Scientist: The target is the molybdenum cofactor biosynthesis protein MoaD from Methanotrichaceae, and the binder is an antibody Fv.
Target: MIIRLKAFARFRDLLGGEMVVELPEGSTVFELLKRLASRSTDLSDQIFDASGKVKDDVNVMVKGRHFESLEGSETVLTDGDEVALFPVVVGG
Starting heavy and light chains, each numbered sequentially: VH: EVQLVESGGGLVQPGGSLRLSCAASGFSISDYGIHWVRQAPGKGLEWVAYIIEEYEFSYYADSVKGRFTISADTSKNTAYLQMNSLRAEDTAVYYCARALHYDGKFGLYMDYWGQGTLVTVSS VL: DIQMTQSPSSLSASVGDRVTITCRASQSISNFLAWYQQKPGKAPKLLIYSASRLQSGVPSRFSGSRSGTDFTLTISSLQPEDFATYYCQQSASFEGTFGQGTKVEIK

Predicted starting complex, target first:
Amino acid sequence: MIIRLKAFARFRDLLGGEMVVELPEGSTVFELLKRLASRSTDLSDQIFDASGKVKDDVNVMVKGRHFESLEGSETVLTDGDEVALFPVVVGG
Amino acid sequence: EVQLVESGGGLVQPGGSLRLSCAASGFSISDYGIHWVRQAPGKGLEWVAYIIEEYEFSYYADSVKGRFTISADTSKNTAYLQMNSLRAEDTAVYYCARALHYDGKFGLYMDYWGQGTLVTVSS
Amino acid sequence: DIQMTQSPSSLSASVGDRVTITCRASQSISNFLAWYQQKPGKAPKLLIYSASRLQSGVPSRFSGSRSGTDFTLTISSLQPEDFATYYCQQSASFEGTFGQGTKVEIK
Repeated sequence: MIIRLKAFARFRDLLGGEMVVELPEGSTVFELLKRLASRSTDLSDQIFDASGKVKDDVNVMVKGRHFESLEGSETVLTDGDEVALFPVVVGG
Repeated sequence: EVQLVESGGGLVQPGGSLRLSCAASGFSISDYGIHWVRQAPGKGLEWVAYIIEEYEFSYYADSVKGRFTISADTSKNTAYLQMNSLRAEDTAVYYCARALHYDGKFGLYMDYWGQGTLVTVSS
Repeated sequence: DIQMTQSPSSLSASVGDRVTITCRASQSISNFLAWYQQKPGKAPKLLIYSASRLQSGVPSRFSGSRSGTDFTLTISSLQPEDFATYYCQQSASFEGTFGQGTKVEIK
């Protein structure tokens, strides 16, 4: 299946603005993030903490919805889904 | 102190245009997202648009998509809402608001609001 | 689309009363919910964010809670300055959706 990824801020710098990611059918947000992290140690360190959990300042929008309002990192993706990846917005 | 001040509202005919300004003080708009929210007379709140200038990110309500453009000028610490092809249903008080973030987590909550500026679209 | 159904539309209460306002989301929104207070002719003011977190400077008589997709704003002892309209807002999506509002009036 094909995922349309948009990356912002520091993730844009490491991945480029937009890309297509091919994943096995039934893949989750976690599996998407692992695929991205495999591209470099810098990406891995920005996405995952030392325990292998997704960092709290990593934000994923699936079809315009925040993944924590769905099933979090276990959210199942479908073919053609648009996914936005960005860090926390600075402030507050 | 954190403040937002809207300006640029007024009376305009259907099909016309207006540009709203949201002047911020007490914080840098390069560090925060900015919302526009509107309220028709006697009605509830309706979200309109959102910008994070540093991320080159903006998003619009379906009701305004293609007609409204949100932008920001960090050198003037000001956000803008360009409103084109105005319709009667766009009549409202328009507020700008600062996005709240907490503990490094995502949130589109609005912690500080301006006083609002009235836009009236009438023949 | 995530719809927010707020109830009641209005209520009358006396100073000192416990007031409860509810919001129901049409879909799961986790804890991505805020409560705002709006007085006539004024901008809204944030009271509660993340369903239950009290914004700085908001009196402790205000509290928020969540049960599934049902969210509650409680004012434990209503004060004269609390007569206003209250809105909930989901922020689980870029298009934040507001409830229709609850007007709290003096009895």
The structures and binding effects we discuss are all computed by a model; none is measured.

Scientist: The first round makes two heavy-chain substitutions, Y50->M in CDR-H2 and G107->P in CDR-H3. Does this variant show enhanced predicted affinity over the starting design?

Colleague: Yes, enhanced, so the pair is carried forward as the reference. Neither position has a steady contact with the target, before or after. Elsewhere, heavy-chain F57 gains packing on the target's F86, while K105 loses its salt bridge with D56 and F106 its packing on H66. These contacts don't explain the gain, and the two substitutions can't be separated.

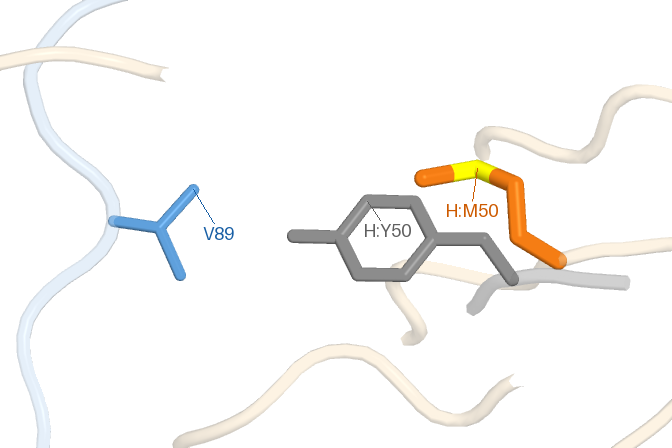
Heavy-chain Y50->M near the target's V89, with the old side chain gray, the new one orange and target residues blue. Each close-up shows one of several predicted models, with close polar atoms joined by dashes; the text goes by what most predictions agree on, which may be fewer bonds.

Scientist: Next come heavy-chain Y55->W in CDR-H2 and light-chain F94->I in CDR-L3. Is this variant expected to keep, gain or lose binding to the target?

Colleague: It is predicted to lose binding, so the reference stands. Y55 packs on the target's F8, A9, F86 and V89, and its side chain hydrogen-bonds to the backbone of P87. W55 keeps the packing but not that bond. Light-chain F94 packs on M61, G64 and F86; I94 keeps only M61, plus the backbone bond to G64. A likely reason is the smaller, non-aromatic side chain at 94, though the tryptophan may share the blame.

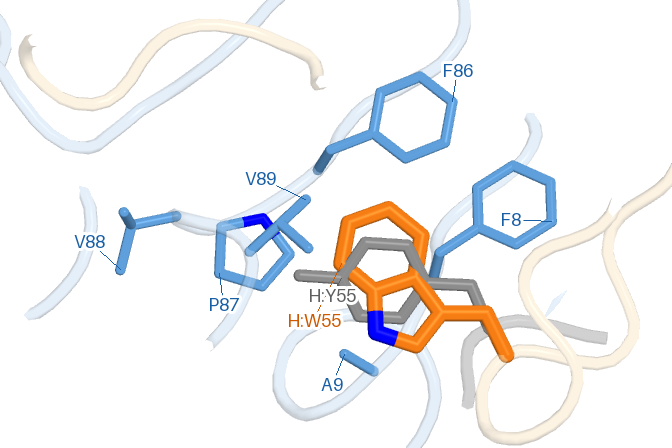
Heavy-chain Y55->W with target residues including F8, F86 and P87.

Scientist: Now three together: heavy-chain E56->L in CDR-H2, heavy-chain F106->I in CDR-H3 and light-chain F32->Y in CDR-L1. Is the combination deleterious to predicted binding?

Colleague: Yes, deleterious, and none of the three is kept. In the reference, F106 packs on the target's N59, M61, F86 and V89, and its backbone hydrogen-bonds to N59. I106 loses M61 and the backbone bond. Light-chain Y32 still packs on H66 and E68 and adds hydrogen bonds to both, while position 56 is only marginally in touch with R12 either way. The lost contacts at 106 are the likeliest cause, but the round doesn't isolate them.

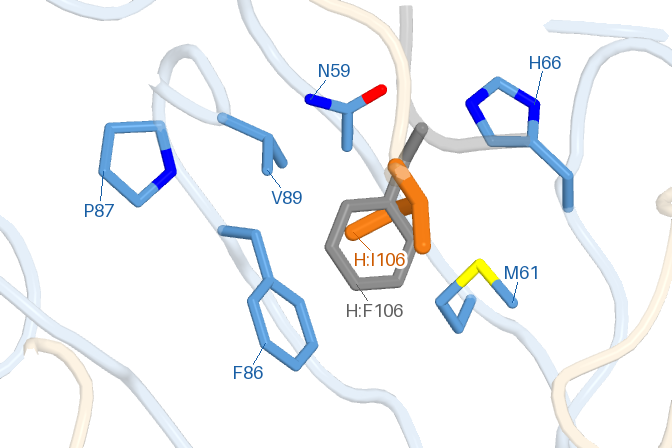
Heavy-chain F106->I with target residues including N59, M61 and F86.

Scientist: What about heavy-chain E56->D with light-chain F94->P? Does that variant show enhanced predicted affinity over the reference?

Colleague: No, it is strongly diminished, and the reference is unchanged. P94 keeps packing on the target's M61 but loses G64, F86 and the backbone bond to G64. The shorter acid at heavy-chain 56 trades a faint contact with R12 for a faint one with K6. The larger loss of contact is at 94, so the proline is the more probable culprit, not a proven one.

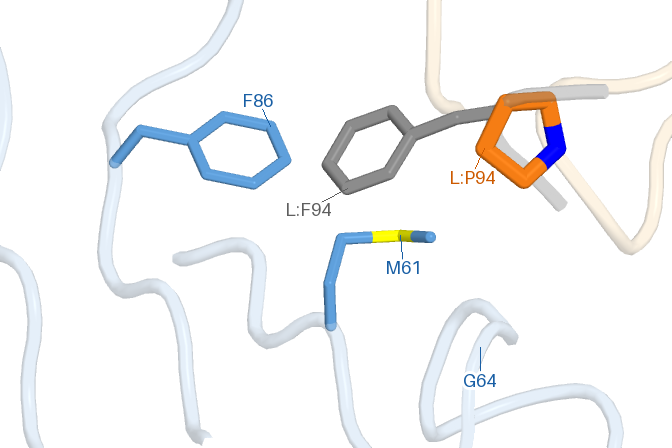
Light-chain F94->P with the target's M61, G64 and F86.

Scientist: Take heavy-chain L100->F in CDR-H3 and light-chain G96->M in CDR-L3. Would you expect binding to be kept, gained or lost?

Colleague: A gain is predicted, and both substitutions join the reference. F100 comes only marginally near the target's G91, and M96 has no steady contact. Around them, heavy-chain H101 now packs on G91 and hydrogen-bonds to its backbone, and D31 forms a backbone-to-backbone bond with G91, while Y55 gives up F8. The new contacts at G91 may account for the gain, but which substitution brings them is unclear.

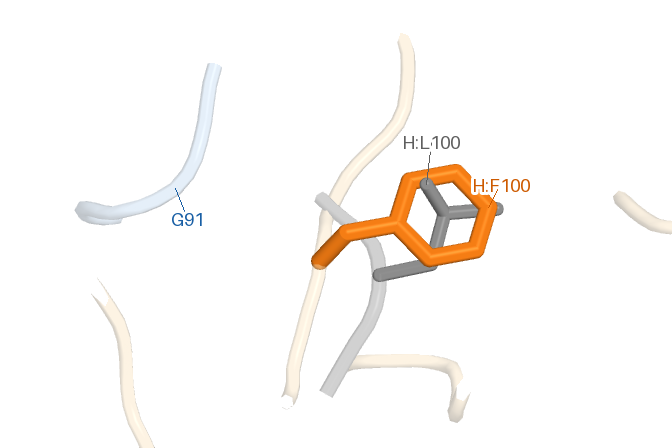
Heavy-chain L100->F beside the target's G91.

Scientist: Heavy-chain Y32->K in CDR-H1 is now paired with light-chain F32->A in CDR-L1. Is the pair deleterious to predicted binding?

Colleague: Yes, severely, so neither is carried forward. K32 still packs on the target's G91, as Y32 does. Light-chain F32 packs on H66 and E68, whereas A32 reaches nothing steadily, probably because it is too small. Heavy-chain G104 and K105 also lose hydrogen bonds, to N59 and the D56 backbone. The emptied light-chain position is a plausible cause, but the lysine can't be cleared.

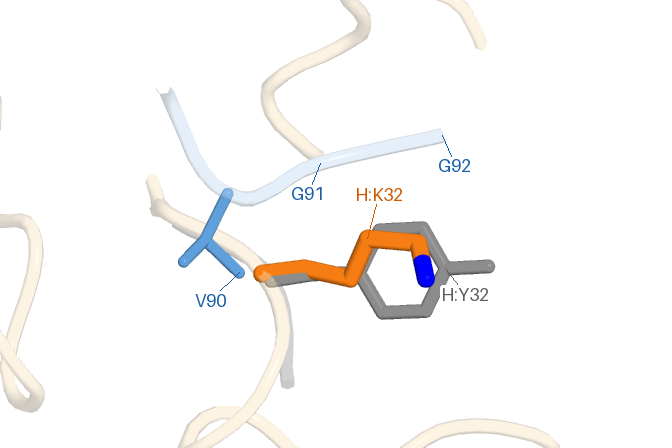
Heavy-chain Y32->K with the target's V90, G91 and G92.

Scientist: Three heavy-chain substitutions follow: E54->D in CDR-H2, and G104->K and L108->S in CDR-H3. Does this variant show enhanced predicted affinity?

Colleague: Yes, enhanced, and all three enter the reference. K104 now packs on the target's D57 and V88 and keeps the backbone bond to N59 that G104 makes. S108 gives up the packing of L108 on V89, and position 54 loses a faint contact with V90. Contacts are both won and lost, so they don't show which substitution helps.

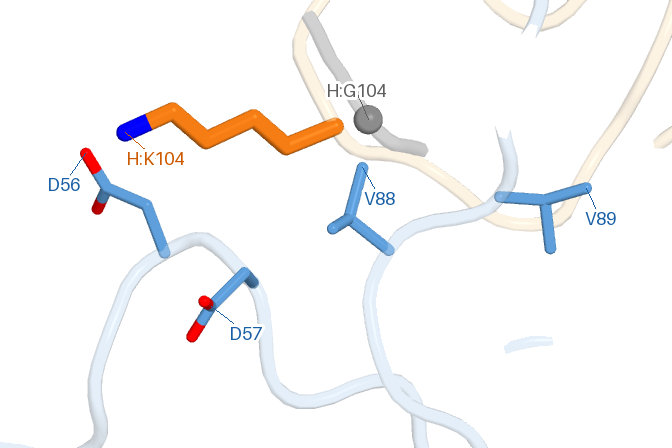
Heavy-chain G104->K with the target's D56, D57, V88 and V89.

Scientist: Consider heavy-chain I52->L in CDR-H2 with F100->Y in CDR-H3. Is binding likely to be kept, gained or lost?

Colleague: It is likely to be kept, at about the same predicted level, so the reference doesn't change. F100 packs on the target's G92; Y100 has only a slight contact with G91. L52 grazes V89, where I52 has no steady contact. The model seems tolerant here, perhaps because tyrosine preserves the aromatic ring.

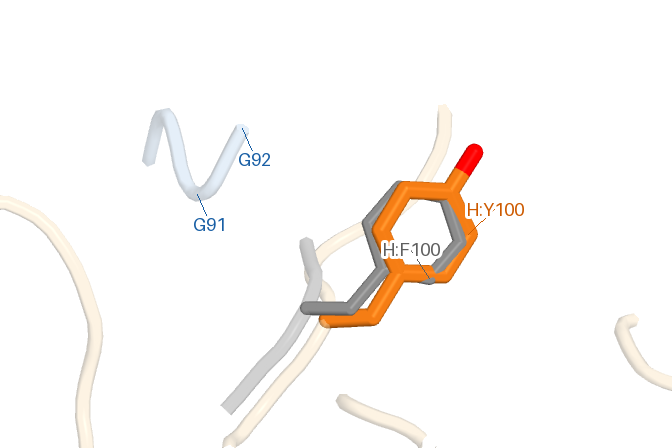
Heavy-chain F100->Y with the target's G91 and G92.

Scientist: On the light chain, S30->D in CDR-L1 comes with S93->L in CDR-L3. Is that deleterious to predicted binding?

Colleague: Yes, deleterious, and both are dropped. D30 still packs on the target's S69 and now also on E68, which carries the same negative charge. L93 packs on R65, but light-chain I2 and Q27 lose their own packing there. Repulsion between D30 and E68 is a reasonable suspicion, though L93 may contribute.

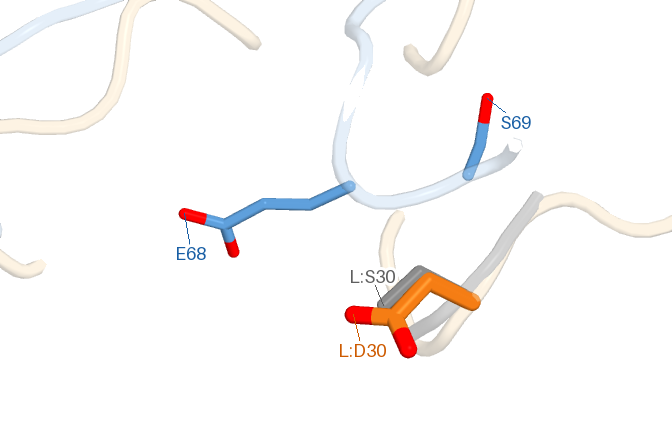
Light-chain S30->D with the target's E68 and S69.

Scientist: Another triple: heavy-chain F106->T, with light-chain F32->I and F94->N. Does it show enhanced predicted affinity over the reference?

Colleague: No, it is greatly diminished, and the reference stays. T106 keeps the backbone bond and packing at the target's N59 but loses M61, F86 and V89. Light-chain I32 keeps H66 and loses E68. N94 keeps G64 and loses M61, A84 and F86. Three aromatic side chains vanish at once, which probably strips away much of the nonpolar contact, but their shares can't be divided.

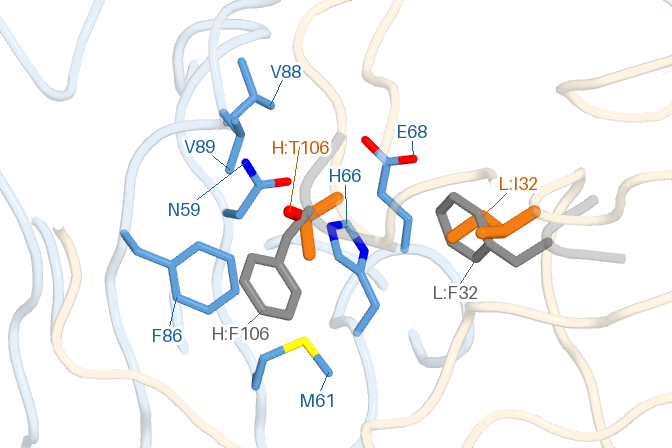
Heavy-chain F106->T and light-chain F32->I with target residues including M61, H66 and F86.

Scientist: Heavy-chain Y102->F in CDR-H3 is joined by light-chain I29->T in CDR-L1. Should we expect binding to be kept, gained or lost?

Colleague: Kept: the prediction is about level, and the reference remains. Position 102 has no steady contact with the target as either residue, and position 29 has only a glancing one with S69 throughout. With so little contact at stake, a small effect is unsurprising.

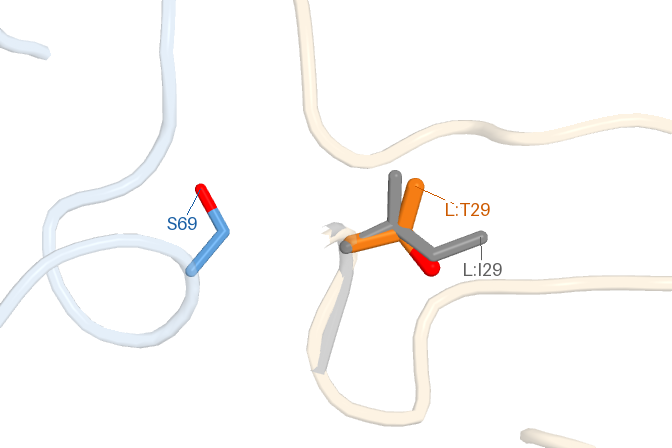
Light-chain I29->T near the target's S69.

Scientist: Now heavy-chain I52->V and F106->L, plus light-chain S93->G. Is this set deleterious to predicted binding?

Colleague: Yes, strongly so, and none is retained. L106 holds on to the target's F86 but loses N59, M61, V89 and the backbone bond to N59. V52 gains packing on V89, and G93 has the same slight contacts as S93. Leucine lacks the aromatic ring of F106, which likely matters most here, although H101 also loses its bond with G91.

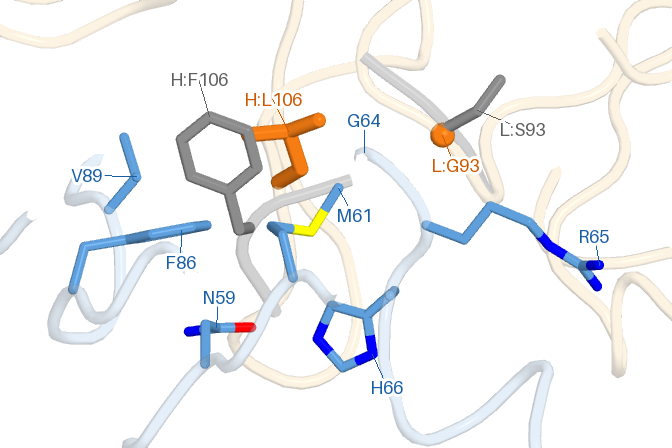
Heavy-chain F106->L and light-chain S93->G with target residues including N59, M61 and F86.

Scientist: Heavy-chain K104->R is tried with light-chain F94->A. Does this variant show enhanced predicted affinity?

Colleague: No, it is much diminished, so the reference holds. R104 keeps its positive charge, its packing on the target's D57 and its backbone bond to N59, losing only V88. A94 keeps the backbone bond to G64 but none of the side-chain packing on M61, G64, A84 and F86. The small alanine looks the likelier cause, without being isolated.

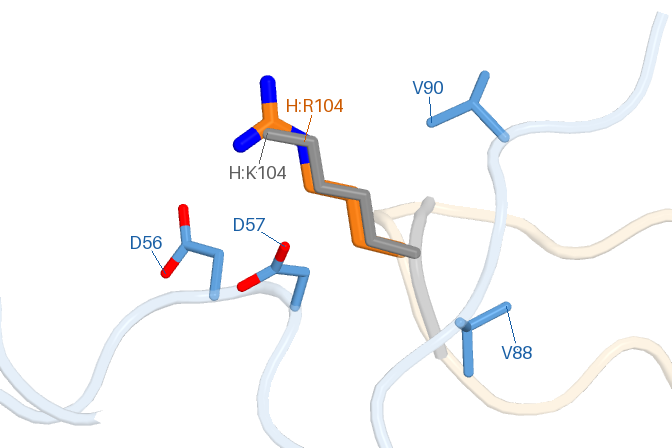
Heavy-chain K104->R with the target's D56, D57, V88 and V90.

Scientist: Next are heavy-chain H101->N and K105->S in CDR-H3, with light-chain F94->S. Is binding expected to be kept, gained or lost?

Colleague: A large loss is predicted, and the reference is untouched. N101 loses steady packing on the target's V89 and the backbone bond with G91. S105 loses the salt bridge with E68, having no charge to offer. S94 keeps G64 but loses M61, A84 and F86. K104 does gain a salt bridge with D56. With three positions weakened, no single one can be blamed.

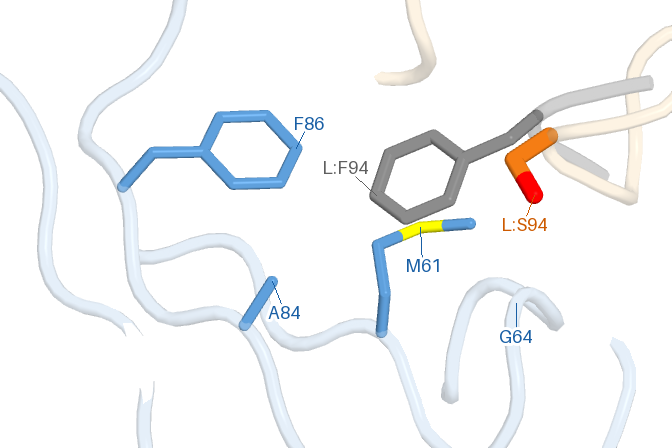
Light-chain F94->S with the target's M61, G64, A84 and F86.

Scientist: Two heavy-chain substitutions, Y55->I in CDR-H2 and K104->Y in CDR-H3: are they deleterious to predicted binding?

Colleague: Yes, deleterious, and neither is adopted. Y55 packs on the target's A9, P87 and V89, and its side chain hydrogen-bonds to the V88 backbone. I55 packs on A9, F86 and V89 but can't make that bond, since its side chain is purely hydrocarbon. Y104 keeps V88 and loses D57. The missing bond at 55 may explain the drop, with a possible share from 104.

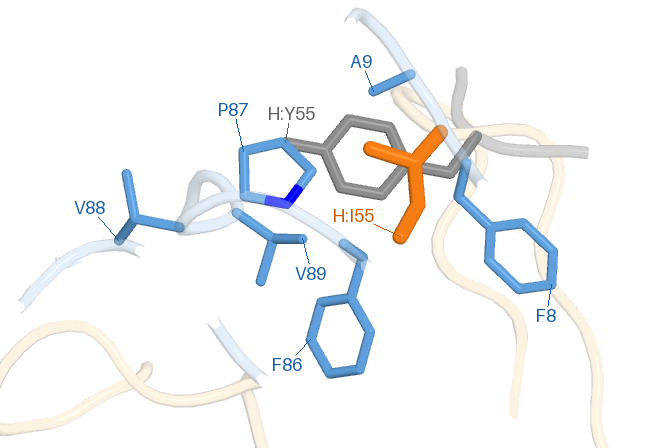
Heavy-chain Y55->I with target residues including A9, F86, P87 and V88.

Scientist: Then heavy-chain S58->T in CDR-H2, with K104->G and P107->G in CDR-H3. Does this variant show enhanced predicted affinity over the reference?

Colleague: No, comparable, so the reference is kept. G104 loses packing on the target's D57 and V88, but it retains the backbone bond to N59 and adds one with V89. G107 loses the packing of P107 on H66, and position 58 makes no steady contact either way. The extra backbone bond may offset the lost packing.

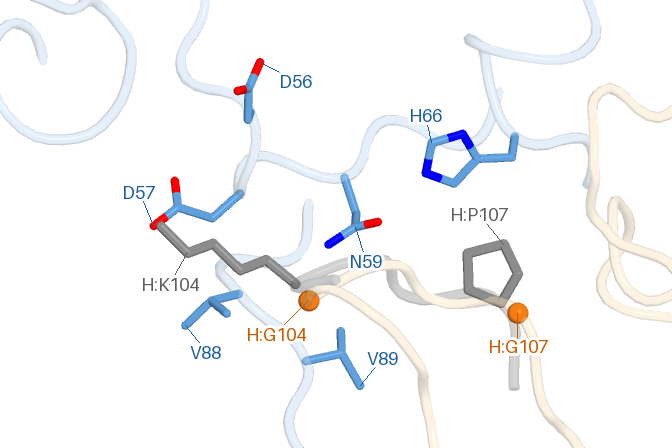
Heavy-chain K104->G and P107->G with target residues including D57, N59, H66 and V88.

Scientist: Which design stands at the end, and what does this target want from a binder?

Colleague: The best is the reference set by the E54->D, G104->K and L108->S round, predicted to bind far better than the starting design.
Final heavy and light chains: VH: EVQLVESGGGLVQPGGSLRLSCAASGFSISDYGIHWVRQAPGKGLEWVAMIIEDYEFSYYADSVKGRFTISADTSKNTAYLQMNSLRAEDTAVYYCARAFHYDKKFPSYMDYWGQGTLVTVSS VL: DIQMTQSPSSLSASVGDRVTITCRASQSISNFLAWYQQKPGKAPKLLIYSASRLQSGVPSRFSGSRSGTDFTLTISSLQPEDFATYYCQQSASFEMTFGQGTKVEIK

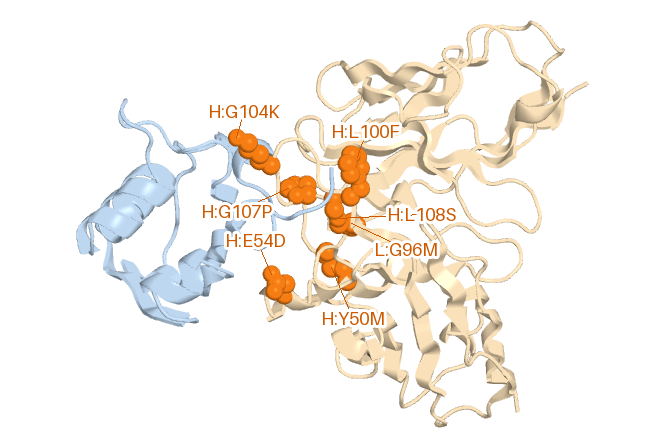
The whole final complex, with the target pale blue, the binder pale orange and the side chains that differ from the start as orange spheres.

Colleague: The predictions favor large aromatic side chains against the target's nonpolar surface. Heavy-chain F106 covers N59, M61, F86 and V89, and light-chain F94 covers M61, G64, A84 and F86. Every replacement tried at either position sits in a losing variant, though always with other substitutions. Light-chain F32, on H66 and E68, follows the same pattern, even with tyrosine.

Heavy-chain Y55 seems to need both its ring and its hydrogen-bonding group: tryptophan and isoleucine each appear in weaker variants. At heavy-chain 105, a positive charge suits E68, while a negative one at light-chain 30 probably doesn't. Heavy-chain 104 looks more forgiving, since glycine there, alongside two other substitutions, holds the predicted level. So the things to avoid are small or polar replacements at the aromatic positions and added negative charge near E68. None of these lessons comes from a substitution tested alone.